# Mutating an antibody against a Leptospira HicB-like antitoxin

Our target was the HicB-like antitoxin of toxin-antitoxin system domain-containing protein from Leptospira.

Target sequence: MKYTVEIVKTNTGFSAHVPDLPGVFTVGDSVKEVETFIQEAIQLHLQGYEEDGLPTPDSKTDVIWIEV

Starting antibody Fv, numbered sequentially along each chain: VH: QVQLLESGGKLVKPGGSLRLSCAASGFSFSIYSMIWIRQAPGKGLEWISYISQNGDTTIYADSLMGRFTISRDNAKNSLYLQMNSLRTEDTAVYYCARSFFYYSPYIVVIGQGSHWGQGTLVTVSS VL: DIVMTQSPLSLPVTPGEPASISCRSSQSLLLFSGFGNHEWYLQKPGQSPQLLIYLASNRRSGVPDRFSGSGSGTDFTLKISRVEAEDAGVYYCMQRNIYISTFGGGTKVEIK

Every structure and binding effect described here was predicted by computation, not measured.

## Trial 1: heavy-chain p.Tyr106Trp + light-chain p.Ser33Tyr + p.Asn58Lys

Heavy-chain Tyr106, in CDR-H3, paired backbones with target Val27 and rested against target Phe37. Light-chain Ser33, in CDR-L1, had no steady partner, while Asn58, in CDR-L2, grazed target Pro22. All three grew larger.

Computed binding went down sharply, leaving no reliable pose to inspect. The starting design remained the parent sequence, meaning the best design so far, which only a better variant could replace.

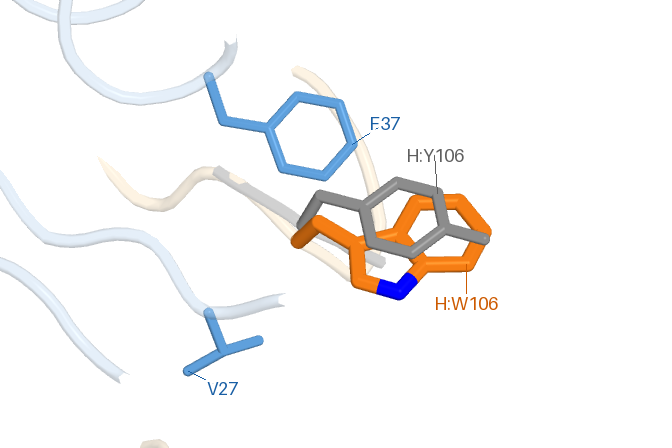
Heavy-chain p.Tyr106Trp near target Val27 and Phe37, with the old side chain gray, the new one orange and target residues blue. Dashes in these pictures mark polar contacts in a single prediction; the description keeps to bonds found in a majority of the models.

## Trial 2: heavy-chain p.Ser28Asn

In CDR-H1, Ser28 hydrogen-bonded to target Glu51. This mutation exchanged its hydroxyl for a longer amide.

Predicted binding was much weaker. Asn28 only brushed Glu51, although light-chain Phe35 picked up contact with target His17. Asparagine can donate hydrogen bonds too, so the trouble probably lay in its geometry.

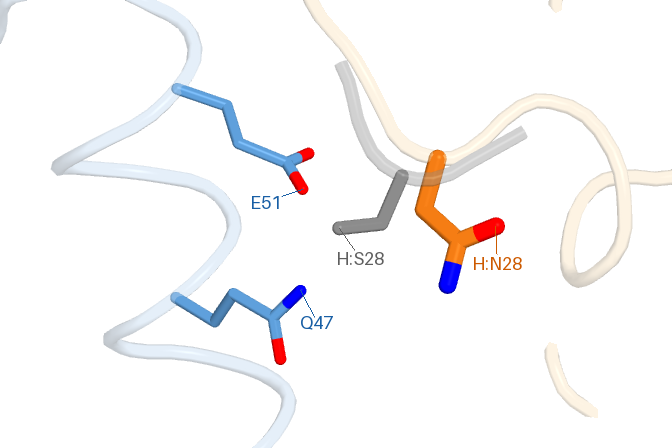
Heavy-chain p.Ser28Asn beside target Gln47 and Glu51.

## Trial 3: heavy-chain p.Ile107Thr

Ile107 of CDR-H3 nestled among target Thr26, Phe37, Glu40 and Ala41, between strand and helix. Threonine kept its branching but was smaller and polar.

The mutation was predicted to be strongly deleterious. Thr107 touched and hydrogen-bonded to Thr26 but let go of the helix. New contacts, heavy-chain Val2 with target Asp52 and light-chain Phe35 with target His17, apparently could not repay that lost nonpolar packing.

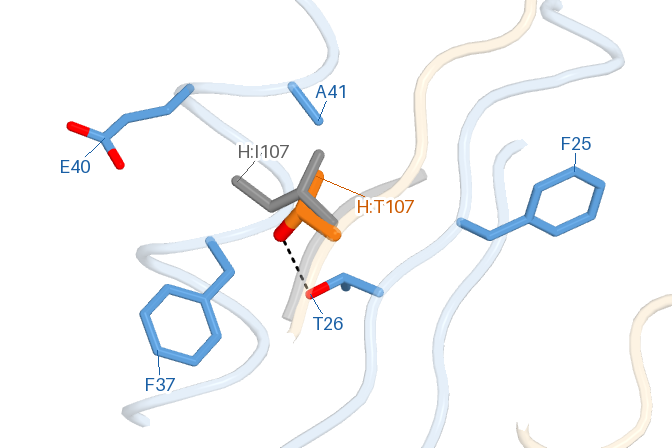
Heavy-chain p.Ile107Thr among target Phe25, Thr26, Phe37, Glu40 and Ala41.

## Trial 4: heavy-chain p.Arg98Asp + p.Val108Leu + light-chain p.Phe35Asn

In CDR-H3, Arg98 formed a salt bridge with target Asp52, and Val108 paired backbones with target Phe25. Both Val108 and light-chain Phe35, in CDR-L1, packed against that phenylalanine.

Computed binding went far down, with no dependable pose. Putting an acid where arginine had met Asp52 plausibly caused repulsion, but we could not separate that from the changes around Phe25.

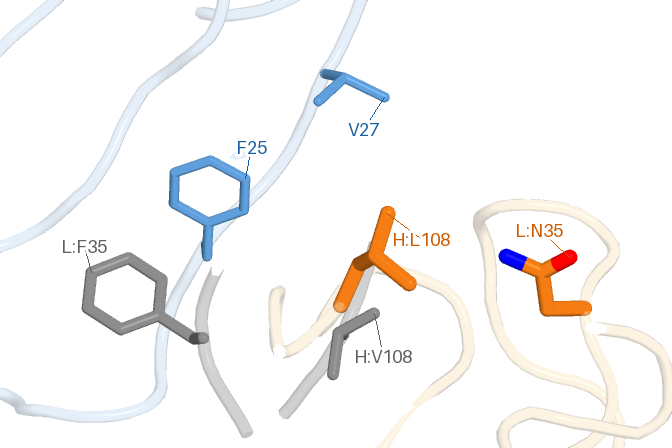
Heavy-chain p.Val108Leu + light-chain p.Phe35Asn near target Phe25 and Val27.

## Trial 5: light-chain p.Leu55Gly

Over in CDR-L2, Leu55 leaned on Pro22 in a target loop. Glycine removed its side chain altogether.

The result was far weaker predicted binding. Gly55 made no lasting contact, suggesting that this small hydrophobic patch mattered, though added backbone flexibility may also have hurt.

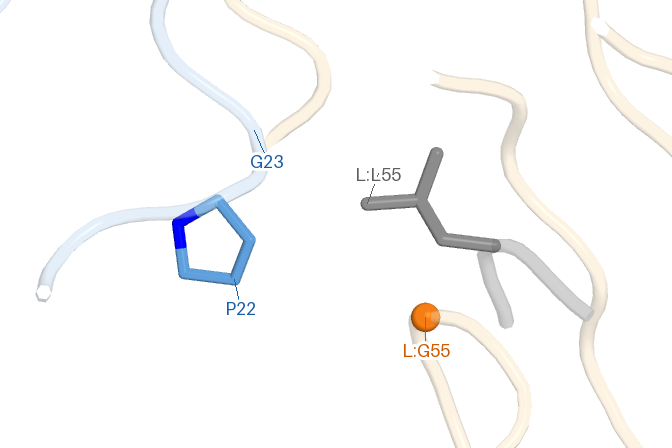
Light-chain p.Leu55Gly beside target Pro22 and Gly23.

## Trial 6: light-chain p.Asn58Leu

Nearby, Asn58 only skimmed target Pro22. Leucine offered a nonpolar side chain of similar size.

Computed binding went down. Leu58 and light-chain Phe35 now packed against Pro22, and heavy-chain Phe101 against target His45, while heavy-chain Ile107 lost target Glu40. The antibody may have settled less favorably, but the contacts gave no clear explanation.

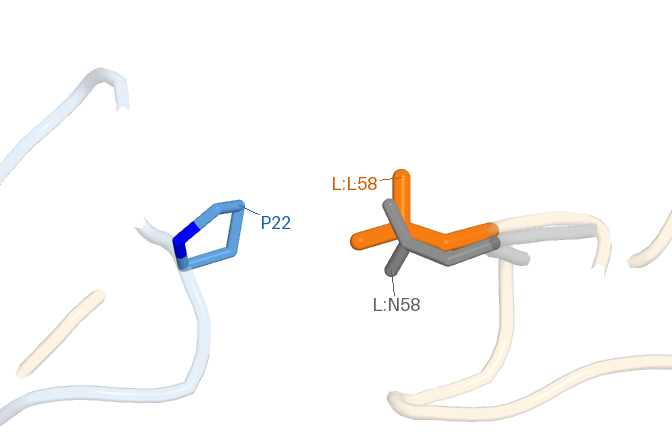
Light-chain p.Asn58Leu next to target Pro22.

## Trial 7: heavy-chain p.Ser28Met

Here we returned to Ser28 and its hydrogen bond with target Glu51, this time with flexible, nonpolar methionine.

This was predicted to be deleterious. Met28 bonded to Glu51 through its backbone. Heavy-chain Phe27 and Tyr32 also engaged Glu51, and heavy-chain Val2 met target Asp52. Taken with the asparagine result, this suggested that serine's short hydroxyl suited the spot.

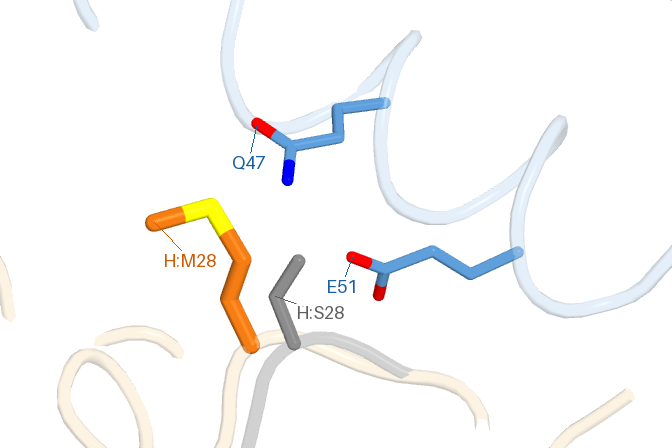
Heavy-chain p.Ser28Met with target Gln47 and Glu51.

## Trial 8: light-chain p.Phe32Met + p.Ser33Arg + p.Tyr54Lys

Phe32 of CDR-L1 lay across target Phe25, Thr26 and Val27. Its neighbor Ser33 had no stable contact, and framework Tyr54 lightly touched target Tyr49.

Predicted binding became much weaker, and the antibody could not be placed with confidence. Losing aromatic rings or adding positive charges could each have been responsible.

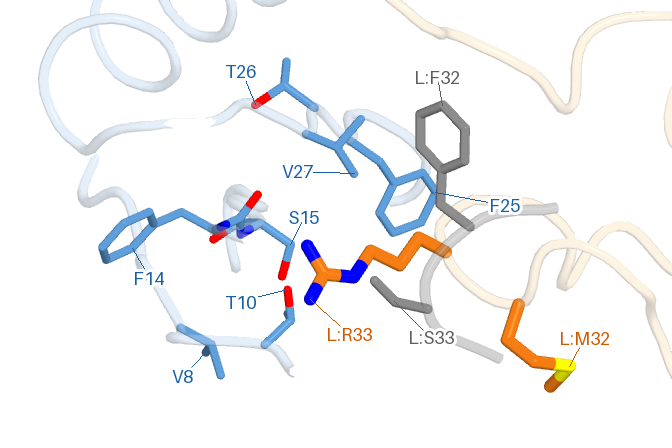
Light-chain p.Phe32Met + p.Ser33Arg, overlaid on the parent pose, near target residues including Phe25, Thr26 and Val27.

## Trial 9: heavy-chain p.Pro105Ala

Pro105 made only glancing contact with target Val27, just ahead of the CDR-H3 stretch that paired with the target's strand.

With alanine, computed binding went down. The glancing contact remained, so contacts did not explain the loss. Perhaps proline's rigid ring had helped hold the loop in shape.

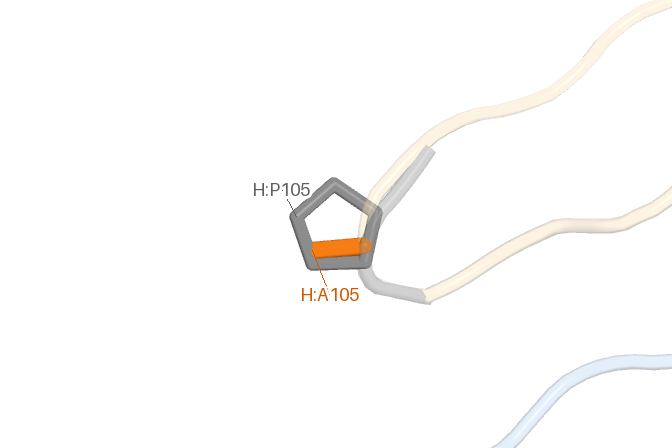
Heavy-chain p.Pro105Ala, with no target residue near enough to draw.

## Trial 10: heavy-chain p.Tyr102His + p.Ile107Arg + light-chain p.Phe35Tyr

In CDR-H3, Tyr102 rested on target Leu44, and Ile107 sat among target Thr26, Phe37, Glu40 and Ala41. Light-chain Phe35 met target Phe25. Each replacement was more polar.

The combination was predicted to be severely deleterious and yielded no trustworthy pose. A long, charged arginine in isoleucine's snug site was a reasonable suspect, though it was not tested alone.

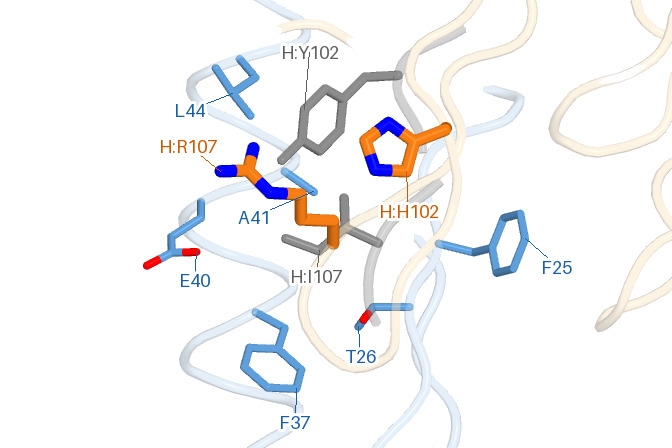
Heavy-chain p.Tyr102His + p.Ile107Arg amid target residues including Thr26, Phe37, Ala41 and Leu44.

## Trial 11: light-chain p.Phe35His

This time Phe35, which lay against target Phe25, changed by itself. Histidine kept a ring, but a smaller, more polar one.

Computed binding went down steeply, and no convincing pose emerged. Aromatic character alone seemed insufficient, and Phe25 probably needed a hydrophobic partner here.

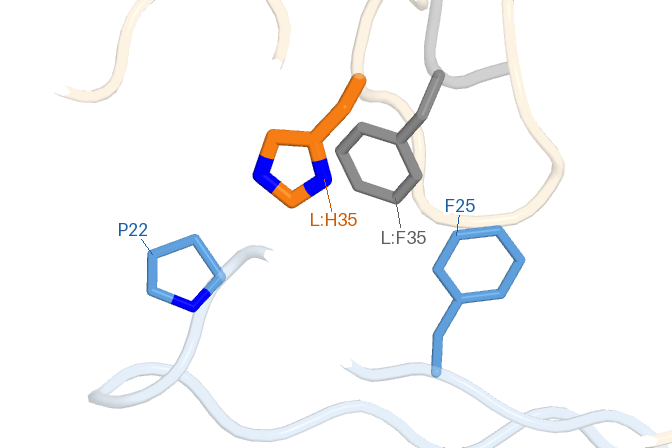
Light-chain p.Phe35His near target Pro22 and Phe25.

## Trial 12: heavy-chain p.Ser28Asn + p.Tyr106Leu + light-chain p.Phe32Leu

Heavy-chain Ser28 bonded to target Glu51, heavy-chain Tyr106 engaged target Val27 and Phe37, and light-chain Phe32 covered target Phe25 through Val27.

Predicted binding was far weaker, and the pose was uncertain. As we saw earlier, p.Ser28Asn was very costly by itself, so this trial told us little about the leucines.

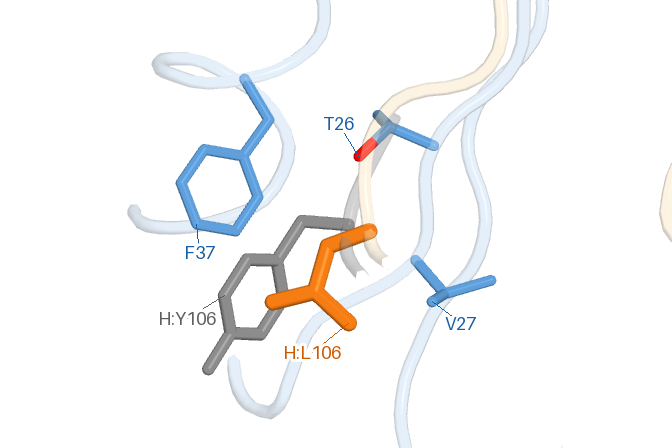
Heavy-chain p.Tyr106Leu beside target Thr26, Val27 and Phe37.

## Trial 13: light-chain p.Phe35Ile + p.Tyr54Phe + p.Leu55Glu

In the parent sequence, Phe35 contacted target Phe25, Tyr54 grazed target Tyr49, and Leu55 covered target Pro22.

Together these mutations sent computed binding far down, without a reliable pose. A charge beside nonpolar Pro22 or the lost ring beside Phe25 might have done it, but neither was isolated.

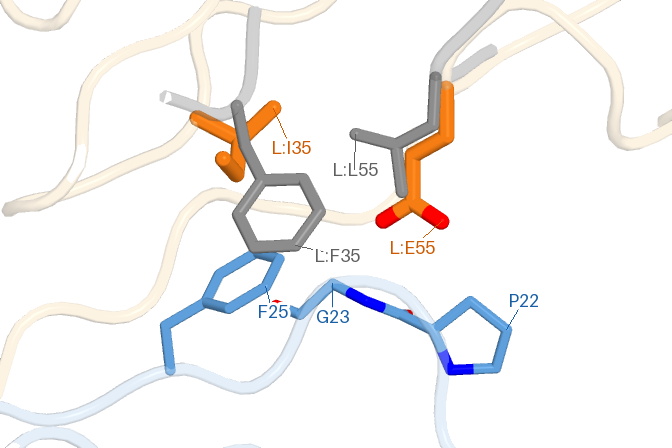
Light-chain p.Phe35Ile + p.Leu55Glu, overlaid on the parent pose, with target Pro22, Gly23 and Phe25.

## Trial 14: heavy-chain p.Ile31Arg

Ile31 of CDR-H1 scarcely reached Gln47 on the target's helix. Arginine brought length and a positive charge.

Computed binding went up, and this variant became the parent sequence. Arg31 hydrogen-bonded to Gln47 and formed a salt bridge with target Glu51, while heavy-chain Val2 gained contact with target Asp52. The likely benefit was that an underused position now complemented the helix's polar, acidic end.

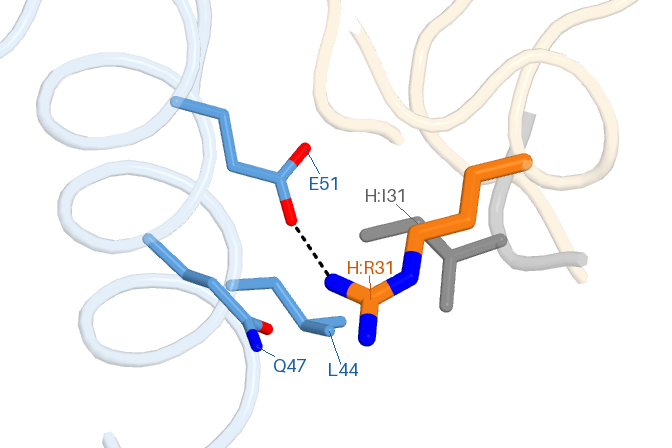
Heavy-chain p.Ile31Arg with target Leu44, Gln47 and Glu51.

## Trial 15: heavy-chain p.Arg31Phe + p.Phe101Arg + light-chain p.Phe32Tyr

Heavy-chain Arg31 held target Gln47 and Glu51, while Phe101 of CDR-H3 lay on target Leu44 and Gly48. These positions traded residue types. Light-chain Phe32, spanning target Phe25 through Val27, gained a hydroxyl.

The set was predicted to be beneficial, and all three mutations entered the parent sequence. Phe31 packed against Leu44. Arg101 took over the Glu51 salt bridge, lay along Gln47 and Gly48, and hydrogen-bonded to the Leu44 backbone. Heavy-chain Ser28 added a backbone bond to Glu51, and heavy-chain Val109 reached Leu44.

Meanwhile, light-chain Tyr32 only brushed Phe25, and heavy-chain Val108 lost its packing there. A better fit along the helix may have outweighed those losses, although no single mutation could be credited.

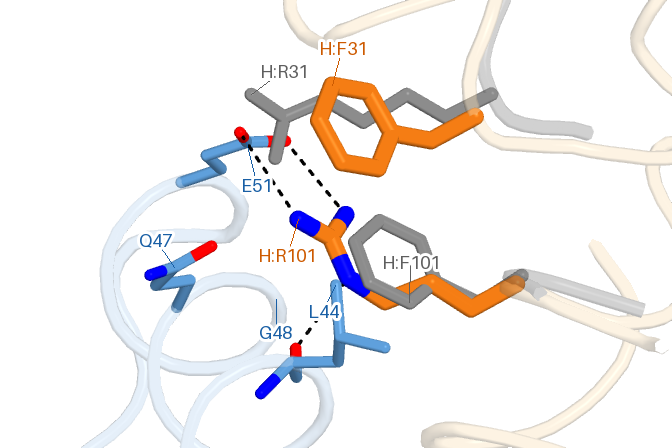
Heavy-chain p.Arg31Phe + p.Phe101Arg beside target Leu44, Gln47, Gly48 and Glu51.

## Trial 16: heavy-chain p.Phe31Tyr + p.Arg101Lys + p.Tyr106Trp

Phe31 touched target Leu44, Arg101 engaged the target helix from Leu44 to Glu51, and Tyr106 met target Val27 and Phe37. Each replacement stayed within its chemical family.

Predicted binding was much weaker, with no credible pose. Lysine lacks arginine's broad hydrogen-bonding group, and bulky Trp106 had also appeared in the first trial. Either might have contributed.

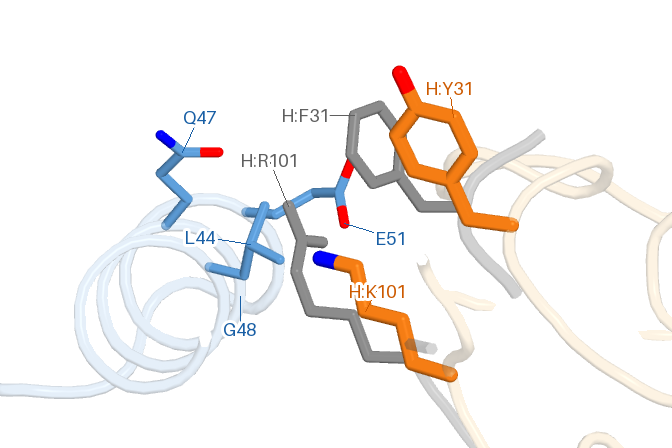
Heavy-chain p.Phe31Tyr + p.Arg101Lys near target Leu44, Gln47, Gly48 and Glu51.

## Trial 17: heavy-chain p.Phe27Asp

Phe27 of CDR-H1 sat at the fringe of target Glu51 and Asp52. A small acid replaced its ring.

Computed binding went down. Asp27 found no steady partner, heavy-chain Ser28 lost its bonds to Glu51, and heavy-chain Phe31 left target Leu44, though heavy-chain Arg101 gained a bond to target Gln47. Charge repulsion or lost internal support may have displaced the loop.

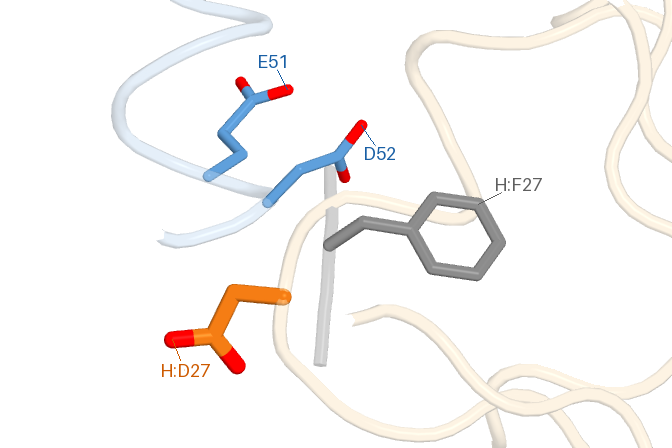
Heavy-chain p.Phe27Asp beside target Glu51 and Asp52.

## Trial 18: heavy-chain p.Arg101Ile + light-chain p.Gly34Val + p.Asn58His

Heavy-chain Arg101 bridged to target Glu51 and contacted target Leu44, Gln47 and Gly48. Light-chain Gly34, in CDR-L1, had no regular contact, while light-chain Asn58 by now rested on target Pro22.

These mutations were predicted to be strongly deleterious. Ile101 packed only against Leu44, Val34 stayed unengaged, and His58 kept Pro22. Heavy-chain Phe31 gained Gln47, while heavy-chain Val109 lost Leu44. Losing arginine's polar interactions seemed the likeliest cause, though it was not isolated.

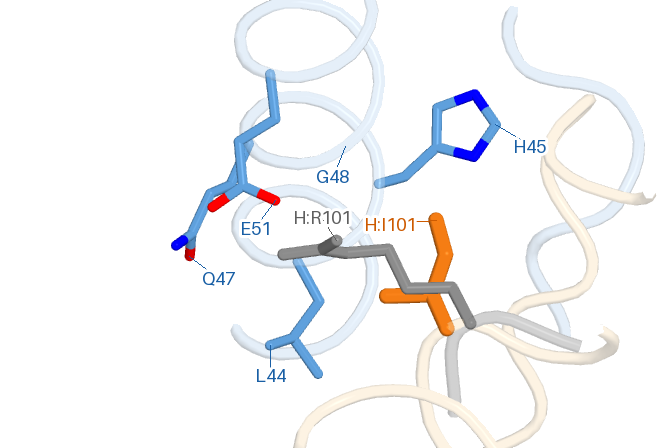
Heavy-chain p.Arg101Ile with target Leu44, His45, Gln47, Gly48 and Glu51.

## The resulting design: heavy-chain p.Ile31Phe + p.Phe101Arg + light-chain p.Phe32Tyr

The best design came from trial 15. Its predicted binding was stronger than the starting antibody's, and its interface was modelled with moderate confidence.

Final sequence: VH: QVQLLESGGKLVKPGGSLRLSCAASGFSFSFYSMIWIRQAPGKGLEWISYISQNGDTTIYADSLMGRFTISRDNAKNSLYLQMNSLRTEDTAVYYCARSFRYYSPYIVVIGQGSHWGQGTLVTVSS VL: DIVMTQSPLSLPVTPGEPASISCRSSQSLLLYSGFGNHEWYLQKPGQSPQLLIYLASNRRSGVPDRFSGSGSGTDFTLKISRVEAEDAGVYYCMQRNIYISTFGGGTKVEIK

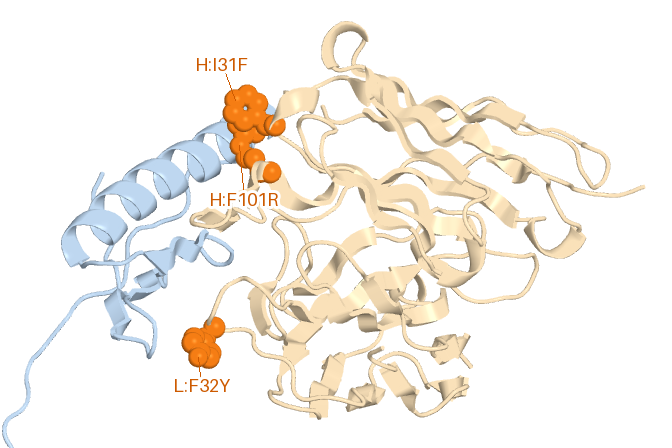
The whole final complex, with the target pale blue, the antibody pale orange and side chains that differ from the start as orange spheres.

So what did this target want? The predictions favored a CDR-H3 running along its strand, with heavy-chain Tyr106, Val108 and Ile110 pairing backbones with target Val27, Phe25 and Gly23, and proline preferred over alanine just ahead of them. Hydrophobic heavy-chain Ile107 filled the space between strand and helix, while heavy-chain Phe31, Tyr102 and Val109 gathered around target Leu44. Heavy-chain Gln112, never varied, bonded to target Tyr49.

At target Glu51 and Asp52, the predictions favored positive charge and well-placed hydrogen bonds, supplied by heavy-chain Arg101, Arg98 and the small Ser28. On the light chain they favored nonpolar Leu55 against target Pro22 and, at least in the starting design, Phe35 against target Phe25.

The changes to avoid, by these predictions, were shrinking heavy-chain Ile107 or those light-chain residues or making them polar, lengthening heavy-chain Ser28, and bringing an acid toward the target's acidic patch. Extra contacts alone did not ensure stronger computed binding.